# Fitting a helical minibinder to a fungal lipid transfer protein

The surface this binder covers is largely hydrophobic: a set of strands rich in leucine, valine and isoleucine, bordered by a short helix and a loop studded with prolines. It belongs to a fungal phosphatidylglycerol/phosphatidylinositol transfer protein. All structures and binding effects described here are computed, not measured.

The target: MKFLSTAAALLVCLAPVSTTARSLDFFKSSQSPIQAQAKSVPGNNPLEYCNDPSGDILDIKQVDLSPNPPLPGKTLAITASGTLREKIEDGAYVLLEVKYGLITLVRQTADLCEQLVNVELKCPLGPGDMTLTKQVDLPKQIPPGKYTVQADVFNSDGEHITCLKALNIEFKGPF

The starting binder, 79 residues with two main helices: SKSSSSFREELRKNFEKFLERFKKLIKESGGDGDDGDEELEALKLFEENQDDFVYFLEELFFFLAFFAGFRLRDRARSS

The two are predicted to dock like this:
């Protein structure tokens, strides 16, 4: 099946700068490329920011995956640190989208603060420094292919906390 | 606050919708299934391992919600 080749083209189309850049009030004639260079998240990970992170509430210092890349059937340890510039209020939410090739596997929101109860944390959170260590177990049998994950996180008033993506994370079969 | 079992069930329903969409796309793009063996095998793996995937997605979702502002795992709420 041939869905994989169009994913790269559509990704470019999913970031059309034409609507915001068409205001063109007064840019310098120097060629400031608006085509955002995908900014890597600091650390040993496959993550990128979805957009310019400079206005995000979460300032990420480091994210490390062990192992990197993640392996089917193995425990993945994730260590992350950063700084919240504002407190996170009750009503904050996460939109998670996972794709297999071009096919949406899941697109679902969750109340961020309600998920925190499972680890005995409560909103409001922060502001201030944060550190997280989490272990997740990957399925032992993951269909071969390329996976894309995007997490978009919002505070209760709609301000962006962060938006992260992992593009084209490939799993090979039991080969 | 939501229970994790309620959230997991919502994920399961969305995963089932994914399986239905995947079947439909295989049928429409593969024609009569001559070159769809790899996609049918992937579909079969998703179906056979649905519970493992739902659990993994729940953990991933939980991690991403968690990532947005956690202290260390040792109950950071009270210091």
């Amino acid at each position: 099946m041939k869905f994989l080749s169009t994913a790269a083209a559509l990704l470019v189309c999913l970031a059309p700068v034409s609507t915001t850049a068409r205001s063109l009030d007064f840019f310098k004639s120097s060629q400031s490329p608006i085509q955002a260079q995908a900014k890597s998240v600091p650390g040993n990970n496959p993550l990128e920011y979805c957009n310019d992170p400079s206005g995000d509430i979460l300032d990420i210092k480091q994210v490390d995956l062990s192992p990197n890349p993640p392996l089917p059937g193995k425990t993945l340890a994730i260590t992350a640190s950063g700084t919240l510039r504002e407190k996170i209020e009750d009503g904050a939410y996460v939109l998670l989208e996972v794709k297999y090739g071009l096919i949406t596997l899941v697109r679902q929101t969750a109340d961020l603060c309600e998920q925190l109860v499972n680890v005995e944390l409560k909103c409001p959170l922060g502001p201030g420094d944060m550190t997280l260590t989490k272990q997740v177990d990957l399925p032992k049998q993951i269909p071969p292919g390329k996976y894309t994950v995007q997490a978009d996180v919002f505070n209760s008033d709609g301000e962006h906390i962060t938006c992260l993506k992992a593009l084209n994370i490939e799993f090979k079969g039991p080969f | 606050s939501k229970s994790s079992s309620s959230f997991r069930e919502e994920l399961r329903k969305n995963f089932e919708k994914f399986l239905e969409r995947f079947k439909k796309l295989i049928k429409e793009s593969g024609g009569d299934g001559d070159d769809g063996d790899e996609e049918l095998e992937a579909l079969k793996l998703f179906e056979e391992n649905q519970d493992d995937f739902v659990y993994f997605l729940e953990e991933l979702f939980f991690f991403l919600a968690f990532f947005a502002g956690f202290r260390l795992r040792d109950r950071a709420r009270s210091s």

Each variant is built on the best design so far and compared with it. Substitutions are always in the binder.

1. What happens with Leu45 to Ile and Leu64 to Phe? In the second helix, Leu45 rests on target Pro143, and Leu64 on target Leu96 and Ala151. The pair is predicted to be helpful and is carried forward. The pose shifts, Ile45 adds target Gln141 and Ile142, and Phe64 adds target Val94 and Leu164. The ring may fill this hydrophobic space better, though either substitution could be responsible.

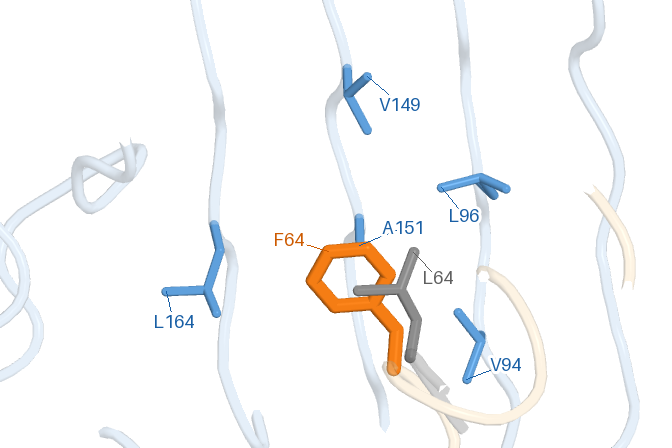
Leu64 to Phe near target Val94, Leu96, Ala151 and Leu164, with the old side chain gray, the new one orange and target residues blue. Only one of the repeated predictions is pictured each time, with dashes for its possible hydrogen bonds; a bond that most other predictions lack is treated as absent in the text.

2. How about Arg21 to Trp, Glu28 to Met, Gly69 to Met and Leu72 to Gln? Only Arg21 has a steady contact, a hydrogen bond to the backbone of target Thr104. The prediction is harmful. Met69 reaches target Leu116 and Leu125 and Gln72 grazes a loop, but Trp21 and Met28 find no steady partner. The lost hydrogen bond may outweigh the new packing.

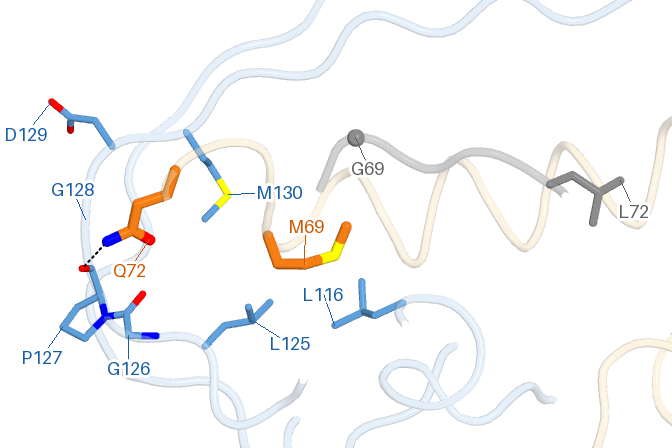
Gly69 to Met and Leu72 to Gln near target Leu116, Leu125, Gly126 and Pro127, with the old binder overlaid on the new pose.

3. What do Ser3 to Lys and Phe64 to Trp do? Ser3 has no steady partner here, while Phe64 sits among target Val94, Leu96, Ala151 and Leu164. They are predicted to be harmless but no improvement, and are not kept. Lys3 forms a salt bridge with target Glu114, while Trp64 loses Leu96, so a gain and a loss may cancel.

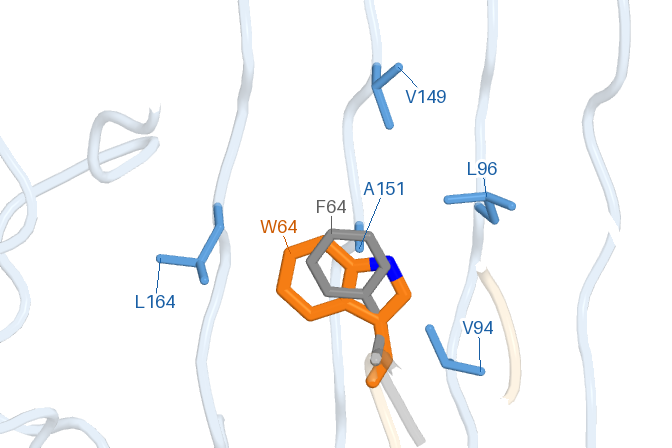
Phe64 to Trp beside target Val94, Leu96, Ala151 and Leu164.

4. And Phe22 to Met with Ala68 to Ile? Phe22, in the first helix, lies against target Tyr100 and Ile103, and Ala68 has no steady contact. This variant is also predicted to be harmless, and is set aside. Met22 keeps both partners and Ile68 meets target Leu112, but binder Ile45 and Phe64 lose some packing. Both positions seem to accept other hydrophobic shapes.

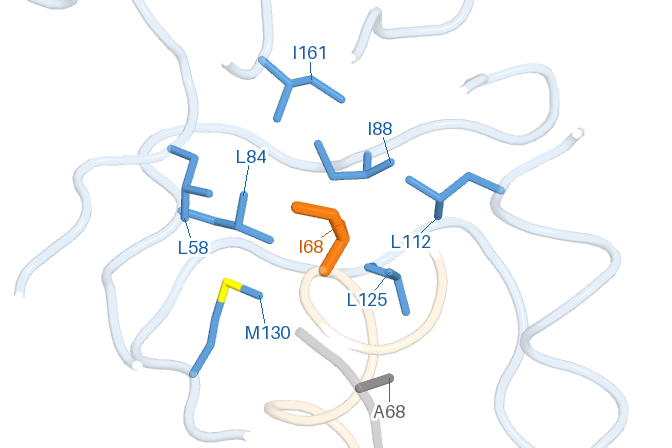
Ala68 to Ile near target Leu58, Leu84, Ile88 and Leu112, with the old binder overlaid on the new pose.

5. What follows from Glu10 to Tyr, Ile45 to Gln, Phe62 to Tyr and Arg71 to Gln? Glu10 touches target Gln108, Ile45 spans target Gln141 to Pro143, Phe62 meets target Gln115, and Arg71 is free. The set is predicted to be very harmful. The pose moves, Gln45 retains only Pro143, and Tyr62 hardly reaches Gln115. Making the two hydrophobic side chains more polar is a plausible cause.

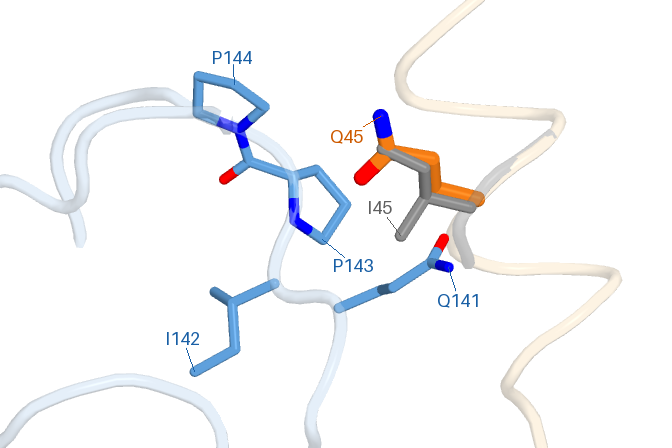
Ile45 to Gln beside target Gln141, Ile142, Pro143 and Pro144.

6. How do Ser6 to Arg, Phe7 to Asn, Glu41 to Arg and Phe67 to Leu fare? Ser6 and Glu41 lack steady contacts. Phe7 covers target Gln108 and Ala110, and Phe67 meets target Leu58, Ile60, Ala80 and Leu132. Together they are predicted to be helpful, and all are kept. Arg6 forms a salt bridge with target Glu114, and Asn7 hydrogen bonds to Gln108. Leu67 touches target Leu58, Met130 and Leu132, while Arg41 stays free. Matching polar groups along this edge may explain the gain.

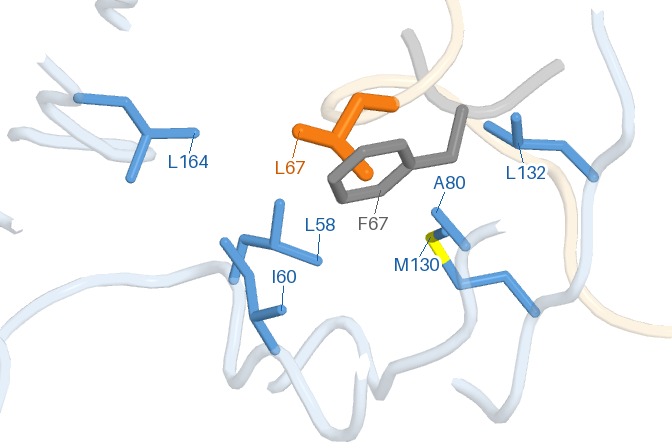
Phe67 to Leu among target Leu58, Ile60, Ala80, Met130 and Leu132.

7. What about Leu60 to Arg and Phe66 to Tyr? Leu60 contacts target Leu96, and Phe66 nestles among target Leu116, Val119, Leu121 and Leu132. The predicted effect is severely harmful. No reliable binding arrangement emerges, so there are no new contacts to read. Burying a charge or a hydroxyl among oily side chains is usually costly, and either could be at fault.

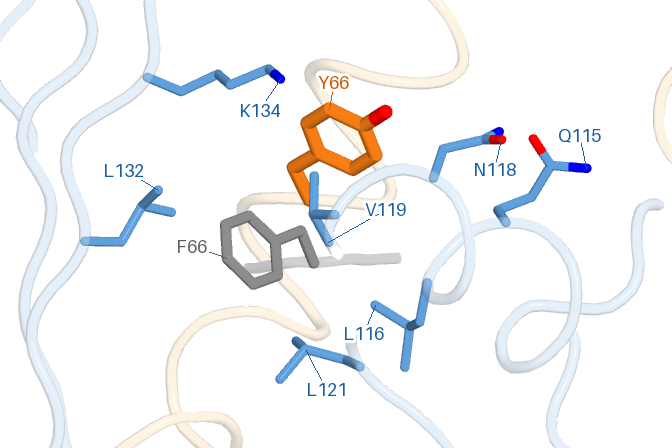
Phe66 to Tyr near target Leu116, Val119, Leu121 and Leu132.

8. Where do Asn49 to Ile and Leu57 to Met lead? Asn49 skims target Gln141, and Leu57 lies on target Val98 and Val106. This pair is predicted to be strongly harmful. Ile49 meets target Pro143 and Met57 keeps both valines, but binder Arg6 loses its salt bridge, and binder Ala42 and Ile45 lose some contact with the target's proline loop. These changes do not readily explain so large a drop.

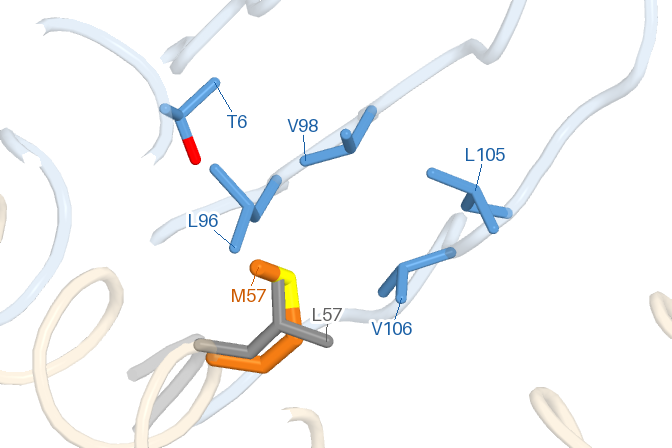
Leu57 to Met near target Leu96, Val98, Leu105 and Val106.

9. What comes of Phe15 to Leu and Leu25 to Phe? In the first helix, Phe15 leans on target Leu105 and Leu25 on target Ile103. The exchange is predicted to be harmful. Phe25 keeps Ile103 without adding a partner, while Leu15 scarcely reaches Leu105. The smaller side chain at 15 may leave a gap.

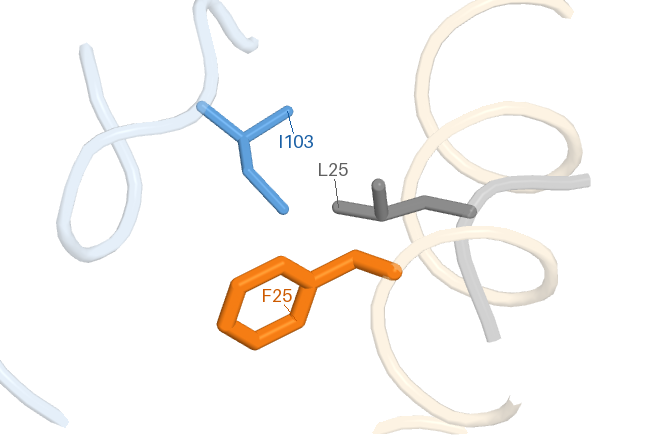
Leu25 to Phe beside target Ile103.

10. What if Glu10 to Ala, Phe15 to Leu, Phe61 to Leu and Phe63 to Tyr come together? Their respective target partners are Gln108; Leu105; Val94, Leu96 and Gln108 through Ala110; and Ile78. The combination is predicted to be very harmful. Ala10 and Tyr63 keep their partners, but Leu15 again falls short and Leu61 retains only Leu96 and Ala110. Lost aromatic coverage is a likely contributor.

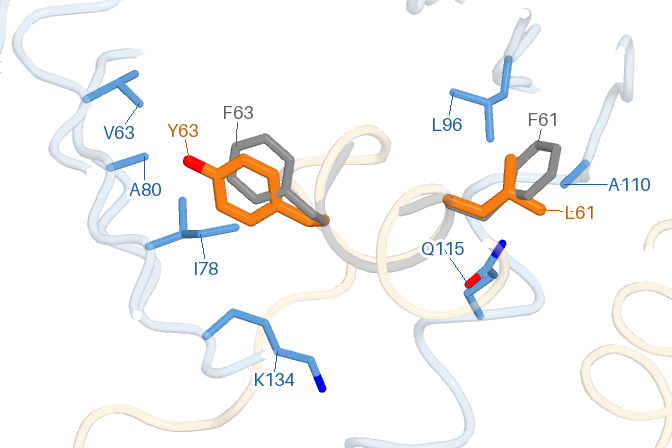
Phe61 to Leu and Phe63 to Tyr near target Ile78, Leu96 and Ala110.

11. How does the binder take Phe22 to Trp and Phe63 to Arg? Phe22 touches target Tyr100 and Ile103, and Phe63 target Ile78. The result is predicted to be harmful. Trp22 adds target Leu105, but Arg63 has no steady contact, the pose shifts, and binder Asn7 stops hydrogen bonding to target Gln108. Arginine probably suits Ile78 poorly, though the larger ring at 22 could also displace the binder.

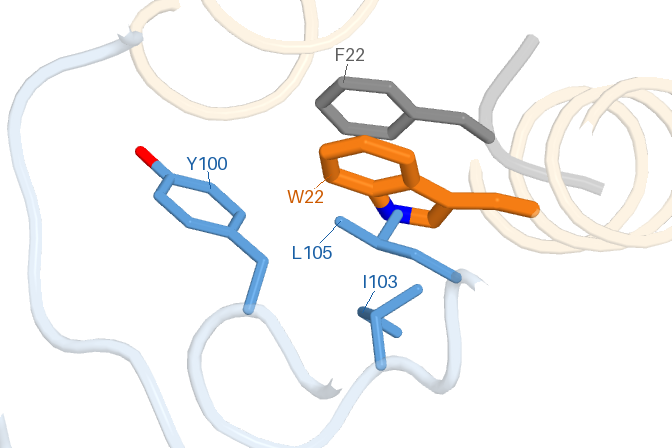
Phe22 to Trp beside target Tyr100, Ile103 and Leu105.

12. What is the effect of Phe15 to Ile and Phe70 to Leu? Phe15 contacts target Leu105, and Phe70, in the loop after the second helix, lies on target Met130 and Thr131. Harmful, according to the prediction. Leu70 moves to target Leu132, Ile15 only brushes Leu105, and binder Arg6 loses its salt bridge. Position 15 again seems to miss its ring, although it is never changed alone.

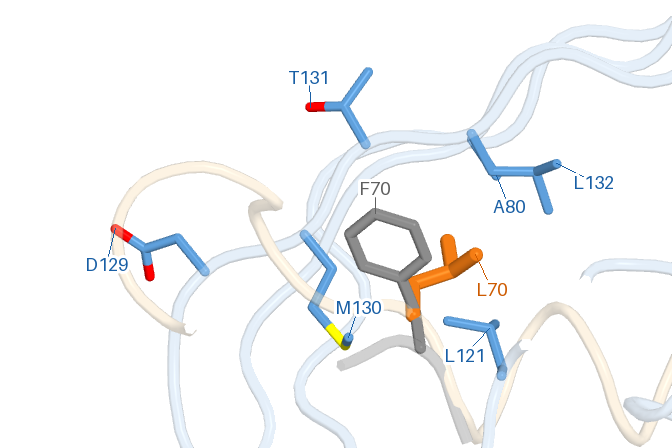
Phe70 to Leu near target Met130, Thr131 and Leu132.

13. And Ser3 to Asn with Phe53 to Glu? In the best design so far, Ser3 hydrogen bonds to the backbone of target Glu114, and Phe53 covers target Pro139, Ile142 and Pro143. These substitutions are predicted to be harmful. Asn3 loses contact and Glu53 only skims the loop. A carboxylate is probably a poor replacement for a ring stacked against prolines.

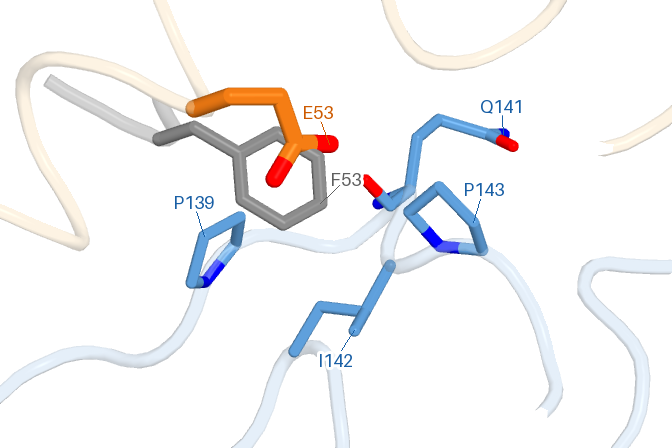
Phe53 to Glu beside target Pro139, Gln141, Ile142 and Pro143.

14. What do Glu38 to His and Phe70 to Gly bring? Glu38 has no steady partner, and Phe70 rests on target Met130 and Thr131. The prediction is helpful, making this the best design so far. His38 lightly touches target Tyr100 and Pro144, and Gly70 grazes target Leu121 and Met130. Such faint contacts do not explain the gain, though glycine might let the binder's loop settle more easily.

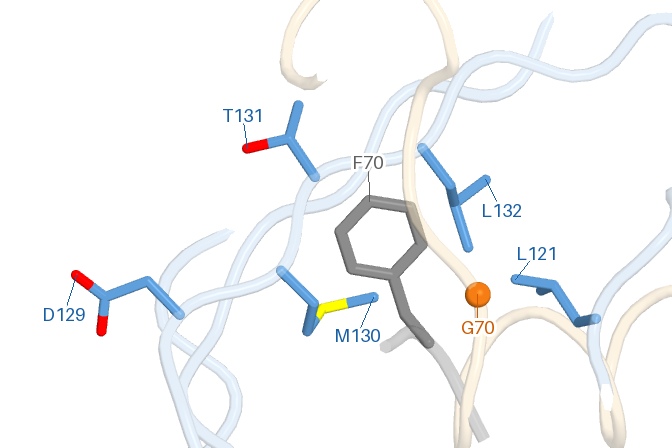
Phe70 to Gly near target Leu121, Met130, Thr131 and Leu132.

15. How about Asn49 to Arg and Ala68 to Gly? Asn49 skims target Gln141, and Ala68 brushes a hydrophobic cluster including target Leu58, Ile88 and Leu112. The pair is predicted to be harmless, with no gain, and is not kept. Arg49 lies against target Lys140, where like charges may offset the added contact. Gly68 keeps most of alanine's light contacts.

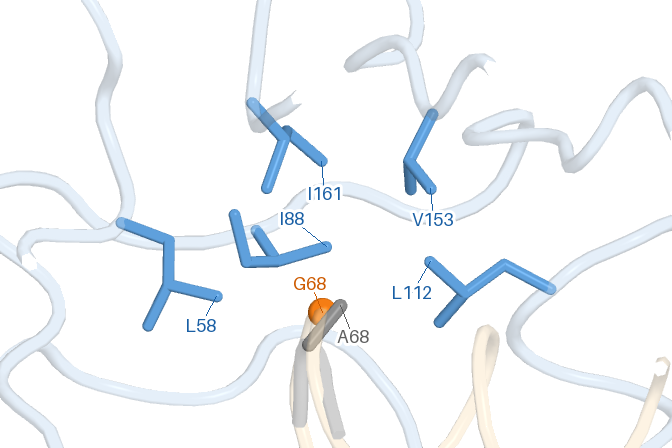
Ala68 to Gly near target Leu58, Ile88, Leu112, Val153 and Ile161.

16. What happens with Asn7 to Leu, Phe62 to Leu, Arg71 to Ala and Leu72 to Asn? Asn7 hydrogen bonds to target Gln108, and Phe62 touches target Gln115, Val119 and Lys134. Arg71 and Leu72 hydrogen bond to the target backbone at Gly126 and Thr131. The set is predicted to be harmless, and is left behind. Those hydrogen bonds vanish, Leu7 meets target Ala110, and Leu62 keeps only Gln115. Binder Phe66 picks up Val119 and Lys134, perhaps compensating.

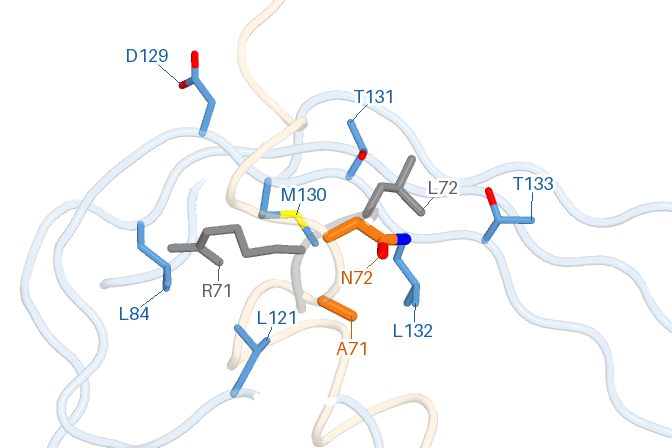
Arg71 to Ala and Leu72 to Asn near target Leu121, Met130, Thr131 and Thr133.

The best design overall is variant 14, which includes the substitutions of variants 1 and 6. It is predicted to bind far better than the start, with a confidently modelled interface.

Its sequence: SKSSSRNREELRKNFEKFLERFKKLIKESGGDGDDGDHELRALKIFEENQDDFVYFLEELFFFFAFLAGGRLRDRARSS

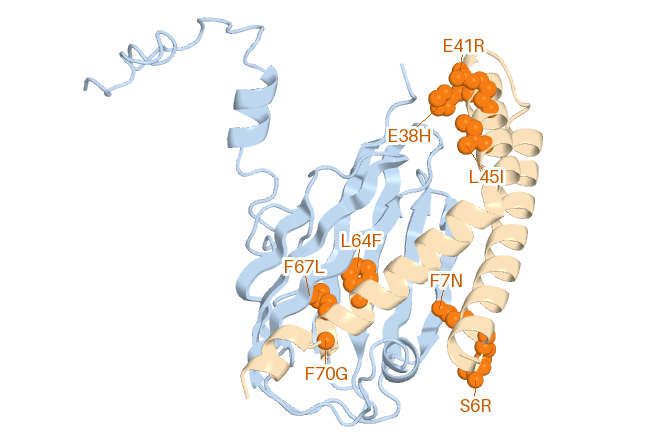
The final complex, with the target pale blue, the binder pale orange and side chains that differ from the start as orange spheres.

So what does this target want? The predictions favor a hydrophobic second helix, with binder Leu57, Leu60, Phe61, Phe63, Phe64 and Leu67 against the target's strands, Phe66 among its leucines, and Ile45, Phe46 and Phe53 along its proline loop. On the first helix, they favor binder Phe15 and Phe18 against target Leu105, Arg21 bonded to the Thr104 backbone, and a positive charge at 6 facing target Glu114. Binder positions 7, 68, 71 and 72 look more forgiving, and 70 needs no ring.

The predictions argue against charged or more polar side chains at binder positions 45, 53, 60, 63 and 66, and against shrinking the rings at 15 and 61. Every variant combines substitutions, so these preferences are inferences rather than isolated effects.